The target is the bacterial transposase InsK for insertion sequence, possibly just one domain of it.

Target sequence: MGRKPRTRLKRTPIEGGKRERRKTEIVQELMTEFSLDLLLKAIKLARWTYYYHLKQLDKTDKDQELKAEIQSIFIEHKGNYGYRRIYLELRNRGYLVNHKRVQGLMKVLNLQAKMRQKRK

Starting minibinder: PSPEEIAREALRRARKYQRILEEALERAKRGDASPRIRRIIAISTENYIKALTTIIDYKLAQDENQ

The predicted pose of the binder on its target:
């Protein structure tokens, strides 16, 4: 039995998380036909680790979609909307998110409303 | 054979050993604890896992080579 390449397992937590996330996606795809227990054995993934990453996949997808929508709204209104107005627009578009979450995501995206600038 | 052909063969093997394992487990539940049935369970389980591993490795390799 030859040694397995370990580059992905030895990567940073973020890169390691990407490989575990992909393994979870593959299991989710294949479990429609094959035994979950044997799939987890084949990829050497504990059942609790699988459910943890499954939950993270759901959160990551929501964050990516939400970030894209926030950027779209921000650009559409020429950078004049702060997080509260963007939050209201997101609600109008059917997103279930609180304004603190929107504020945090705008900070991550480095978006700052022009109308919130102080006078000089 | 191409990696895609190897993966398709692994899929066929996974389905084959899945059926063999399920039948052997059913016989064991009905009380057939013979050495033959236990061997079939062990071998089919091992080959099922090997086939699934091949499929999973193929799918992981696709992500690396995009």
């Amino acid at each position: 039995m030859g040694r397995k390449p370990r580059t992905r397992l030895k990567r940073t937590p973020i890169e390691g998380g990407k490989r575990e996330r992909r393994k979870t996606e593959i299991v989710q795809e294949l479990m429609t036909e094959f035994s979950l227990d044997l799939l987890l054995k084949a990829i050497k993934l504990a059942r609790w680790t699988y459910y943890y990453h499954l939950k993270q996949l759901d959160k990551t997808d929501k964050d990516q979609e939400l970030k894209a929508e926030i950027q779209s709204i921000f650009i559409e209104h020429k950078g004049n909307y702060g997080y509260r107005r963007i939050y209201l627009e997101l609600r109008n578009r059917g997103y279930l998110v609180n304004h603190k979450r929107v504020q945090g995501l705008m900070k991550v995206l480095n978006l700052q409303a022009k109308m919130r600038q102080k006078r000089k | 054979p191409s990696p895609e052909e190897i993966a398709r063969e692994a899929l066929r093997r996974a389905r084959k050993y899945q059926r063999i394992l399920e039948e052997a487990l059913e016989r064991a539940k009905r009380g057939d604890a013979s050495p033959r049935i236990r061997r079939i369970i062990a071998i089919s389980t091992e080959n099922y896992i090997k086939a699934l591993t091949t499929i999973i490795d193929y799918k992981l390799a696709q992500d690396e080579n995009q």

All structures and effects described here came from a structural model, so they are plausible predictions that no experiment has checked.

The first mutant, K59Q, was predicted to be neutral, so the starting design remained the template, the best design so far. The binder's Lys59, on helix 2, had lain against the target's Ile26 and Leu30 and formed a salt bridge with Glu29. Glutamine kept only the Ile26 contact, which suggested that this charge pair contributed little.

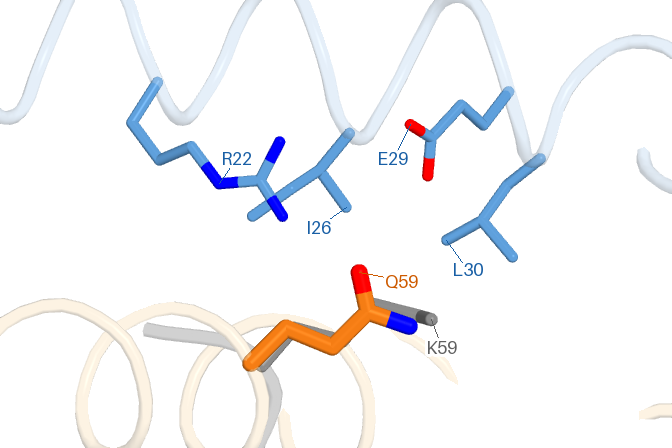
K59Q beside the target's Arg22, Ile26, Glu29 and Leu30, with the old side chain in gray, the new one in orange and target residues in blue. These views use one predicted model apiece and draw its polar contacts as dashes; the description keeps to bonds found in a majority of the models.

Y48F together with E64T was predicted to bind worse. In the template, Tyr48 rested on the target's Phe34 and Leu38 and hydrogen-bonded to the backbone of Ser35, while the binder's Glu64 paired with target Arg19. Phenylalanine lacks the hydroxyl and threonine the charge, so either loss could have mattered, but the model could not place this mutant reliably.

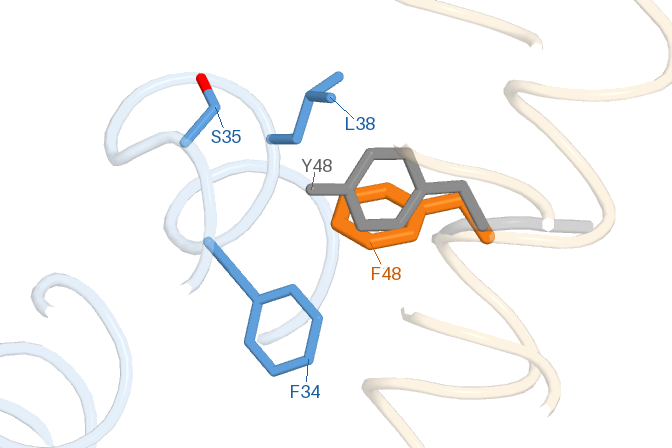
Y48F with the target's Phe34, Ser35 and Leu38.

With R15N, predicted binding was weaker. Arg15, on binder helix 1, had stretched along the target's Glu33 and Phe34 and made a salt bridge to the glutamate. No dependable complex emerged for the mutant, but a short, uncharged asparagine probably could not supply the same reach or attraction.

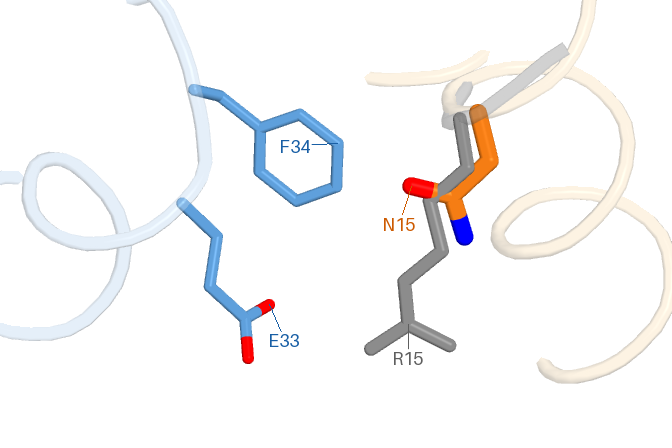
R15N next to the target's Glu33 and Phe34.

The substitution A14I was expected to hurt. The binder's Ala14 had sat directly against target Phe34, and with isoleucine there the binding mode became uncertain. The likely reading was that a methyl group fitted beside the ring, whereas a larger, branched side chain crowded it.

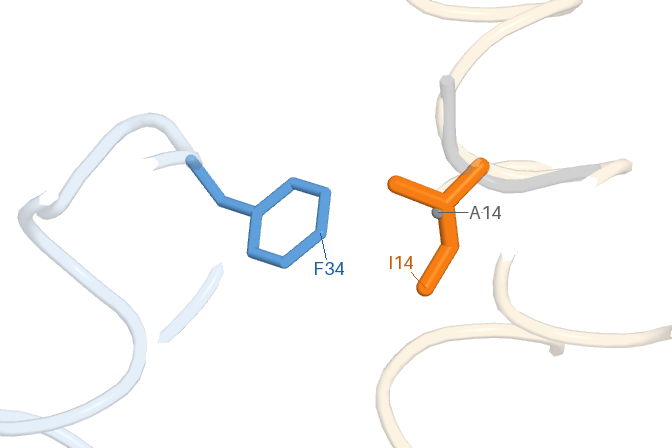
A14I and the target's Phe34.

Combining A42P with T53I was predicted to be beneficial, and this mutant became the template. Binder position 42 had no consistent contact with the target as either alanine or proline. At position 53, threonine had only grazed the target's own Ala42, whereas isoleucine packed against it. A better hydrophobic match was a plausible explanation, although proline might also have affected the binder's shape, and neither substitution was tested alone.

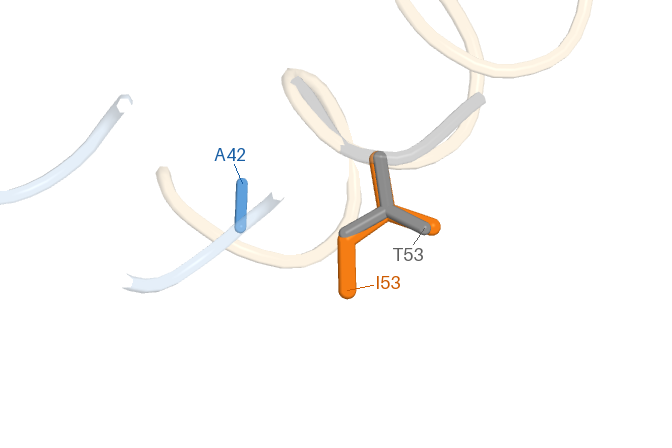
T53I beside the target's Ala42.

Next came I49L, which was predicted to bind better and was carried forward. Ile49 had touched the target's Leu38, Lys41 and Ala42, and leucine gave up the Leu38 contact. Elsewhere, the binder's Tyr48 settled against target Ser35, and its Ile56 against target Ala42. Moving the side chain's branch away from the backbone may have let helix 2 seat more comfortably.

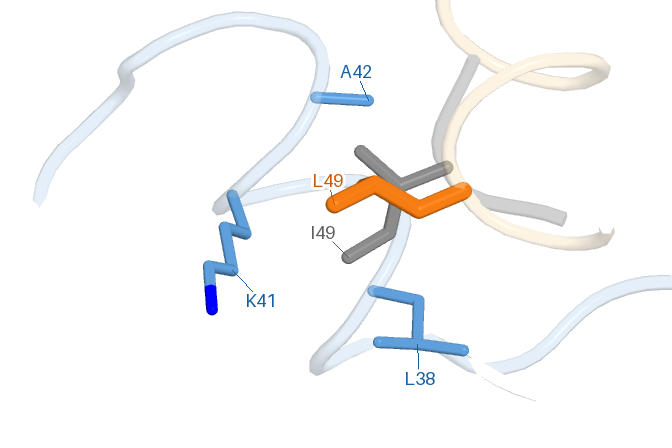
I49L among the target's Leu38, Lys41 and Ala42.

The mutant carrying L11Y and I53Y was much less likely to bind, by the model. Tyr11 kept the leucine's contact with target Phe34 and also reached Leu30, but Tyr53 hardly met target Ala42, and the binder's Tyr48 lost its packing against target Ser35. New contacts from binder Leu49 to target Leu38 and from binder Leu60 to target Lys23 did not compensate. One or both rings may have been too bulky for the existing fit.

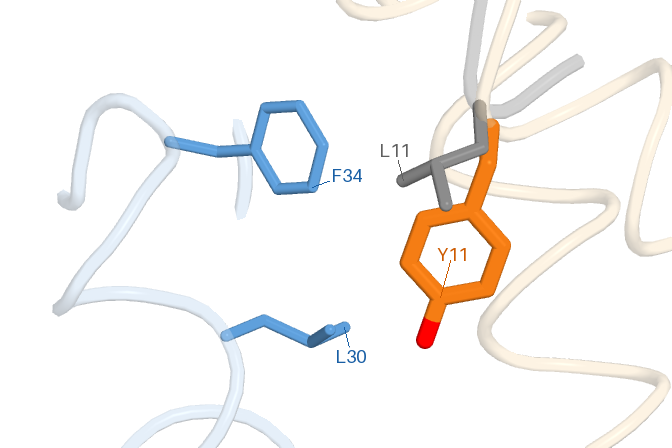
L11Y with the target's Leu30 and Phe34.

Q18K plus I56V gave stronger predicted binding, and both substitutions joined the template. Lys18 hydrogen-bonded to the backbone of target Glu33, as glutamine had, and Val56 retained the isoleucine's contacts with target Ala42 and Ile43. What was new was that the binder's Leu60 also reached Ile43. The smaller valine may have allowed a closer approach, or lysine may have suited the acidic surroundings of Glu33, but their contributions could not be separated.

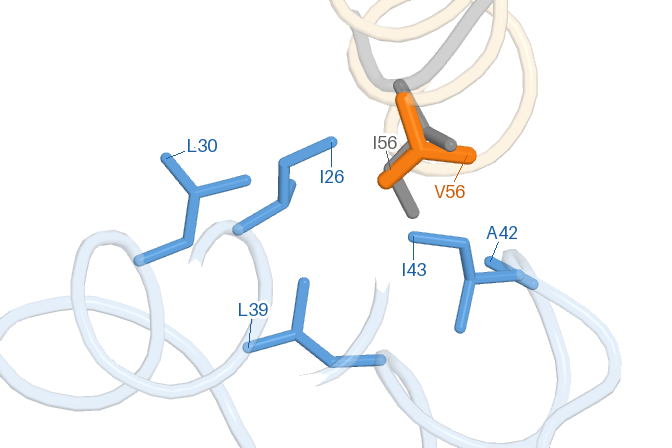
I56V with the target's Ile26, Leu30, Leu39, Ala42 and Ile43.

L52V with V56F was predicted to be strongly deleterious. The binder's Leu52 had nestled among the target's Phe34, Leu38 and Leu39, while valine met only Ala42. Phe56 left target Ala42, kept Ile43 and extended to Ile26 and Val27. Some packing was gained elsewhere, but the binder's Tyr48 lost its hydrogen bond and packing with target Ser35, and its Leu60 came away from target Ile43. Shifting bulk along the helix apparently disturbed its fit.

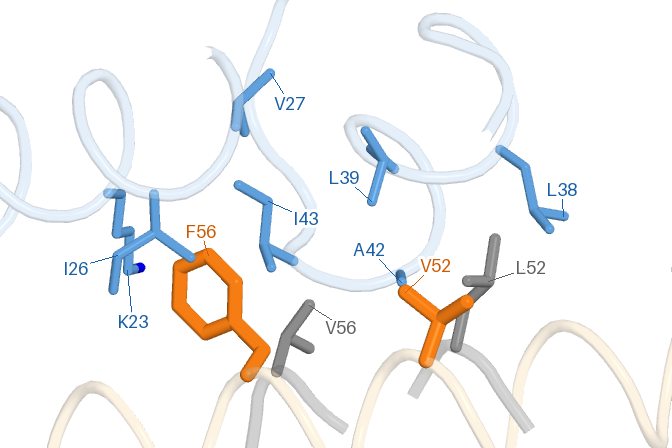
V56F and L52V with target residues including Ile26, Val27, Leu38, Leu39, Ala42 and Ile43.

Predicted binding was far weaker for L52Q with D63G, and the model found no convincing arrangement for the complex. Glutamine put a polar amide where Leu52 had met the target's hydrophobic Phe34, Leu38 and Leu39. Glycine removed the aspartate that had paired with target Arg22, and it also tends to loosen helices, so either change could have contributed.

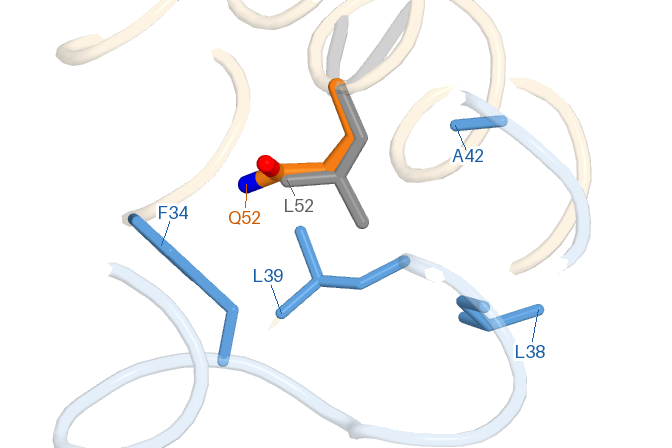
L52Q laid onto the template's pose, near the target's Phe34, Leu38, Leu39 and Ala42.

On its own, D63N was predicted to be neutral and was not kept. Asparagine still leaned on target Arg22, although the salt bridge was gone. The charge at binder position 63 therefore seemed dispensable, and its loss was an unlikely explanation for the previous mutant.

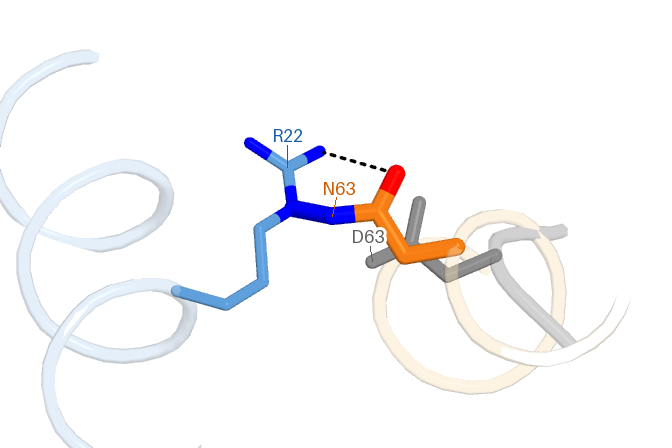
D63N beside the target's Arg22.

The pairing of K18V and L52V was expected to hurt badly. The template's Lys18 had bonded to the backbone of target Glu33, which a valine side chain cannot do, and valine at 52 was probably too short to cover the target's Phe34, Leu38 and Leu39. With no trustworthy structure for the mutant, both explanations remained inferences.

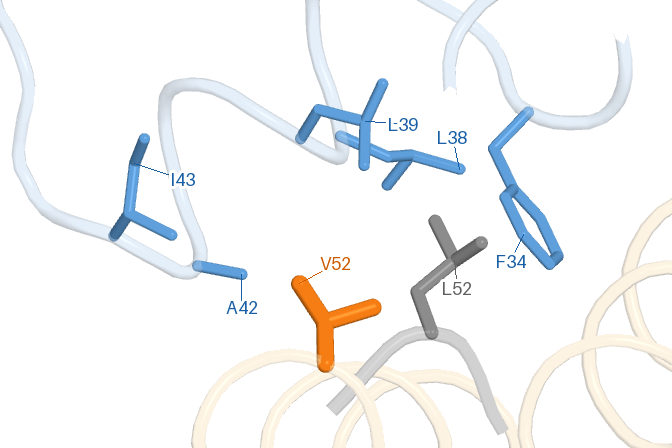
L52V with the target's Phe34, Leu38, Leu39, Ala42 and Ile43.

I53V and I55V together left predicted binding about the same, and the template kept its isoleucines. Val53 still packed against target Ala42, and Val55 only brushed target Leu30, as Ile55 had. Both sites appeared to tolerate a slightly smaller aliphatic residue.

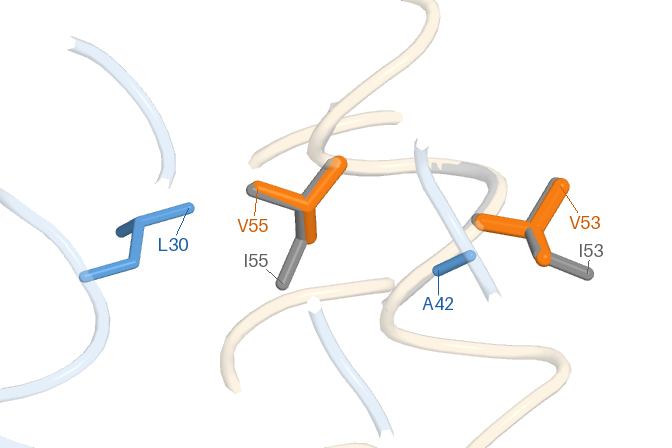
I53V and I55V with the target's Leu30 and Ala42.

Y48F combined with L60Y was predicted to bind far worse, and its position on the target was uncertain. The mutant lacked the hydroxyl that had bonded to the backbone of target Ser35, and it carried a large ring where Leu60 had fitted against target Ile26 and Ile43. Both mutants containing Y48F had fared poorly, which hinted that the hydroxyl mattered, though each included another substitution.

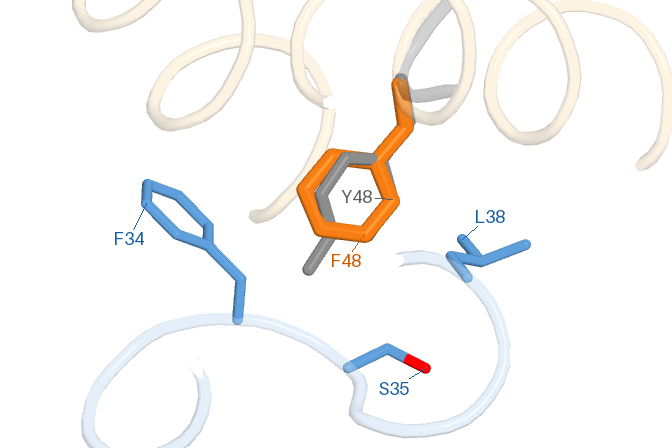
Y48F superimposed on the template's pose, with the target's Phe34, Ser35 and Leu38.

By the model, L49F with V56W was much less likely to bind. Leu49 had lain against the target's Lys41 and Ala42, and Val56 against its Ala42 and Ile43. No reliable complex was obtained, but large aromatic side chains on either side of that small alanine could well have held the helices apart.

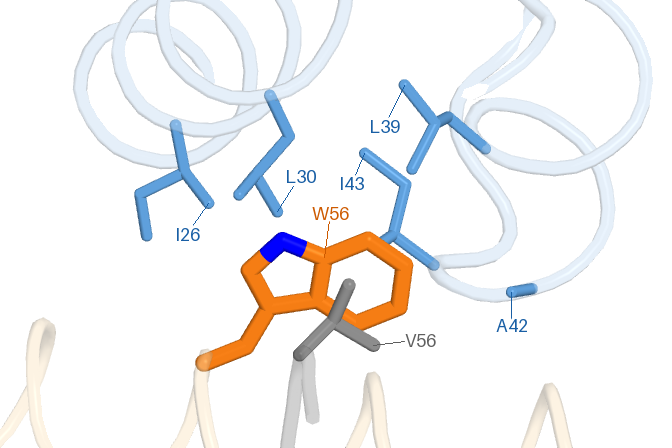
V56W among the target's Ile26, Leu30, Leu39, Ala42 and Ile43.

K18F plus E64Q was predicted to be highly deleterious. Phe18 lost the hydrogen bond to the backbone of target Glu33, and Gln64 lost the salt bridge to target Arg19, each now scarcely reaching its former partner. The binder's Tyr48 also stopped packing against target Ser35. These polar links lay far apart, and either might have helped hold the binder in register.

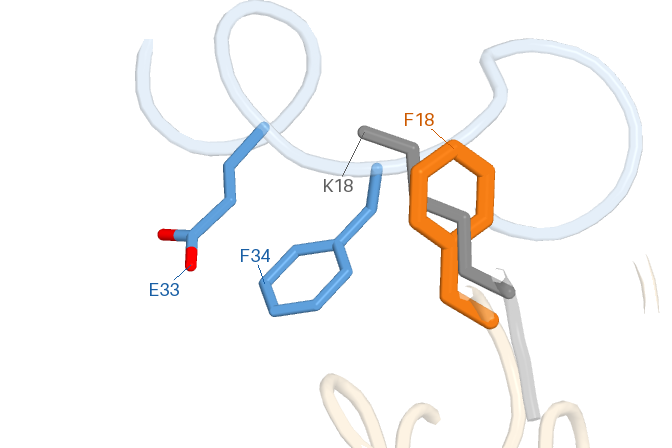
K18F next to the target's Glu33 and Phe34.

The single substitution L52M made predicted binding far weaker. Methionine preserved the contacts with the target's Phe34 and Leu39 but lost Leu38. Hydrophobicity alone was evidently not enough at binder position 52, and a need for leucine's branched shape and length would also fit the mutants with valine or glutamine there.

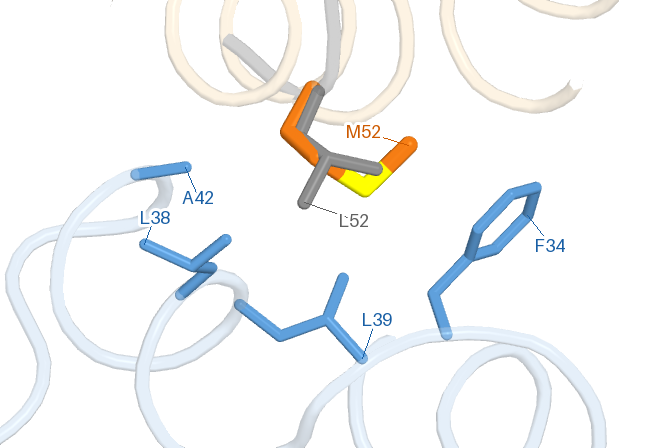
L52M with the target's Phe34, Leu38, Leu39 and Ala42.

The best design overall carried Q18K, A42P, I49L, T53I and I56V. It was predicted to bind far better than the starting design, with a confidently modelled interface.

Final sequence: PSPEEIAREALRRARKYKRILEEALERAKRGDASPRIRRIIPISTENYLKALITIVDYKLAQDENQ

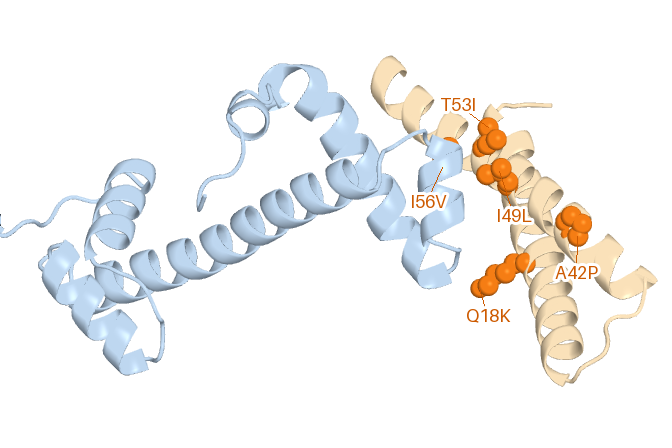
The whole final complex, with the target in pale blue, the binder in pale orange and the side chains that differ from the start as orange spheres.

Taken together, the predictions favored a closely fitted hydrophobic face against the target's Phe34, Leu38, Leu39, Ala42 and Ile43. On binder helix 2, that meant leucine at 52 above all, leucine at 49, and modest aliphatic residues nearby: isoleucine or valine at 53, valine at 56 and leucine at 60. Tyrosine at 48 probably served to anchor this face to the backbone of target Ser35. On helix 1, the favored residues around the target's Glu33 and Phe34 were leucine at 11, a small alanine at 14, arginine at 15 and a hydrogen-bond donor such as lysine at 18.

The salt bridges from binder positions 59 and 63 each looked optional, whereas Glu64, opposite target Arg19, was safer kept. The predictions argued against replacing the binder's Leu52, enlarging Ala14 or trading Arg15 for a short neutral residue. They also disfavored new aromatic rings at 11, 18, 49, 53, 56 and 60, although that evidence came entirely from paired substitutions.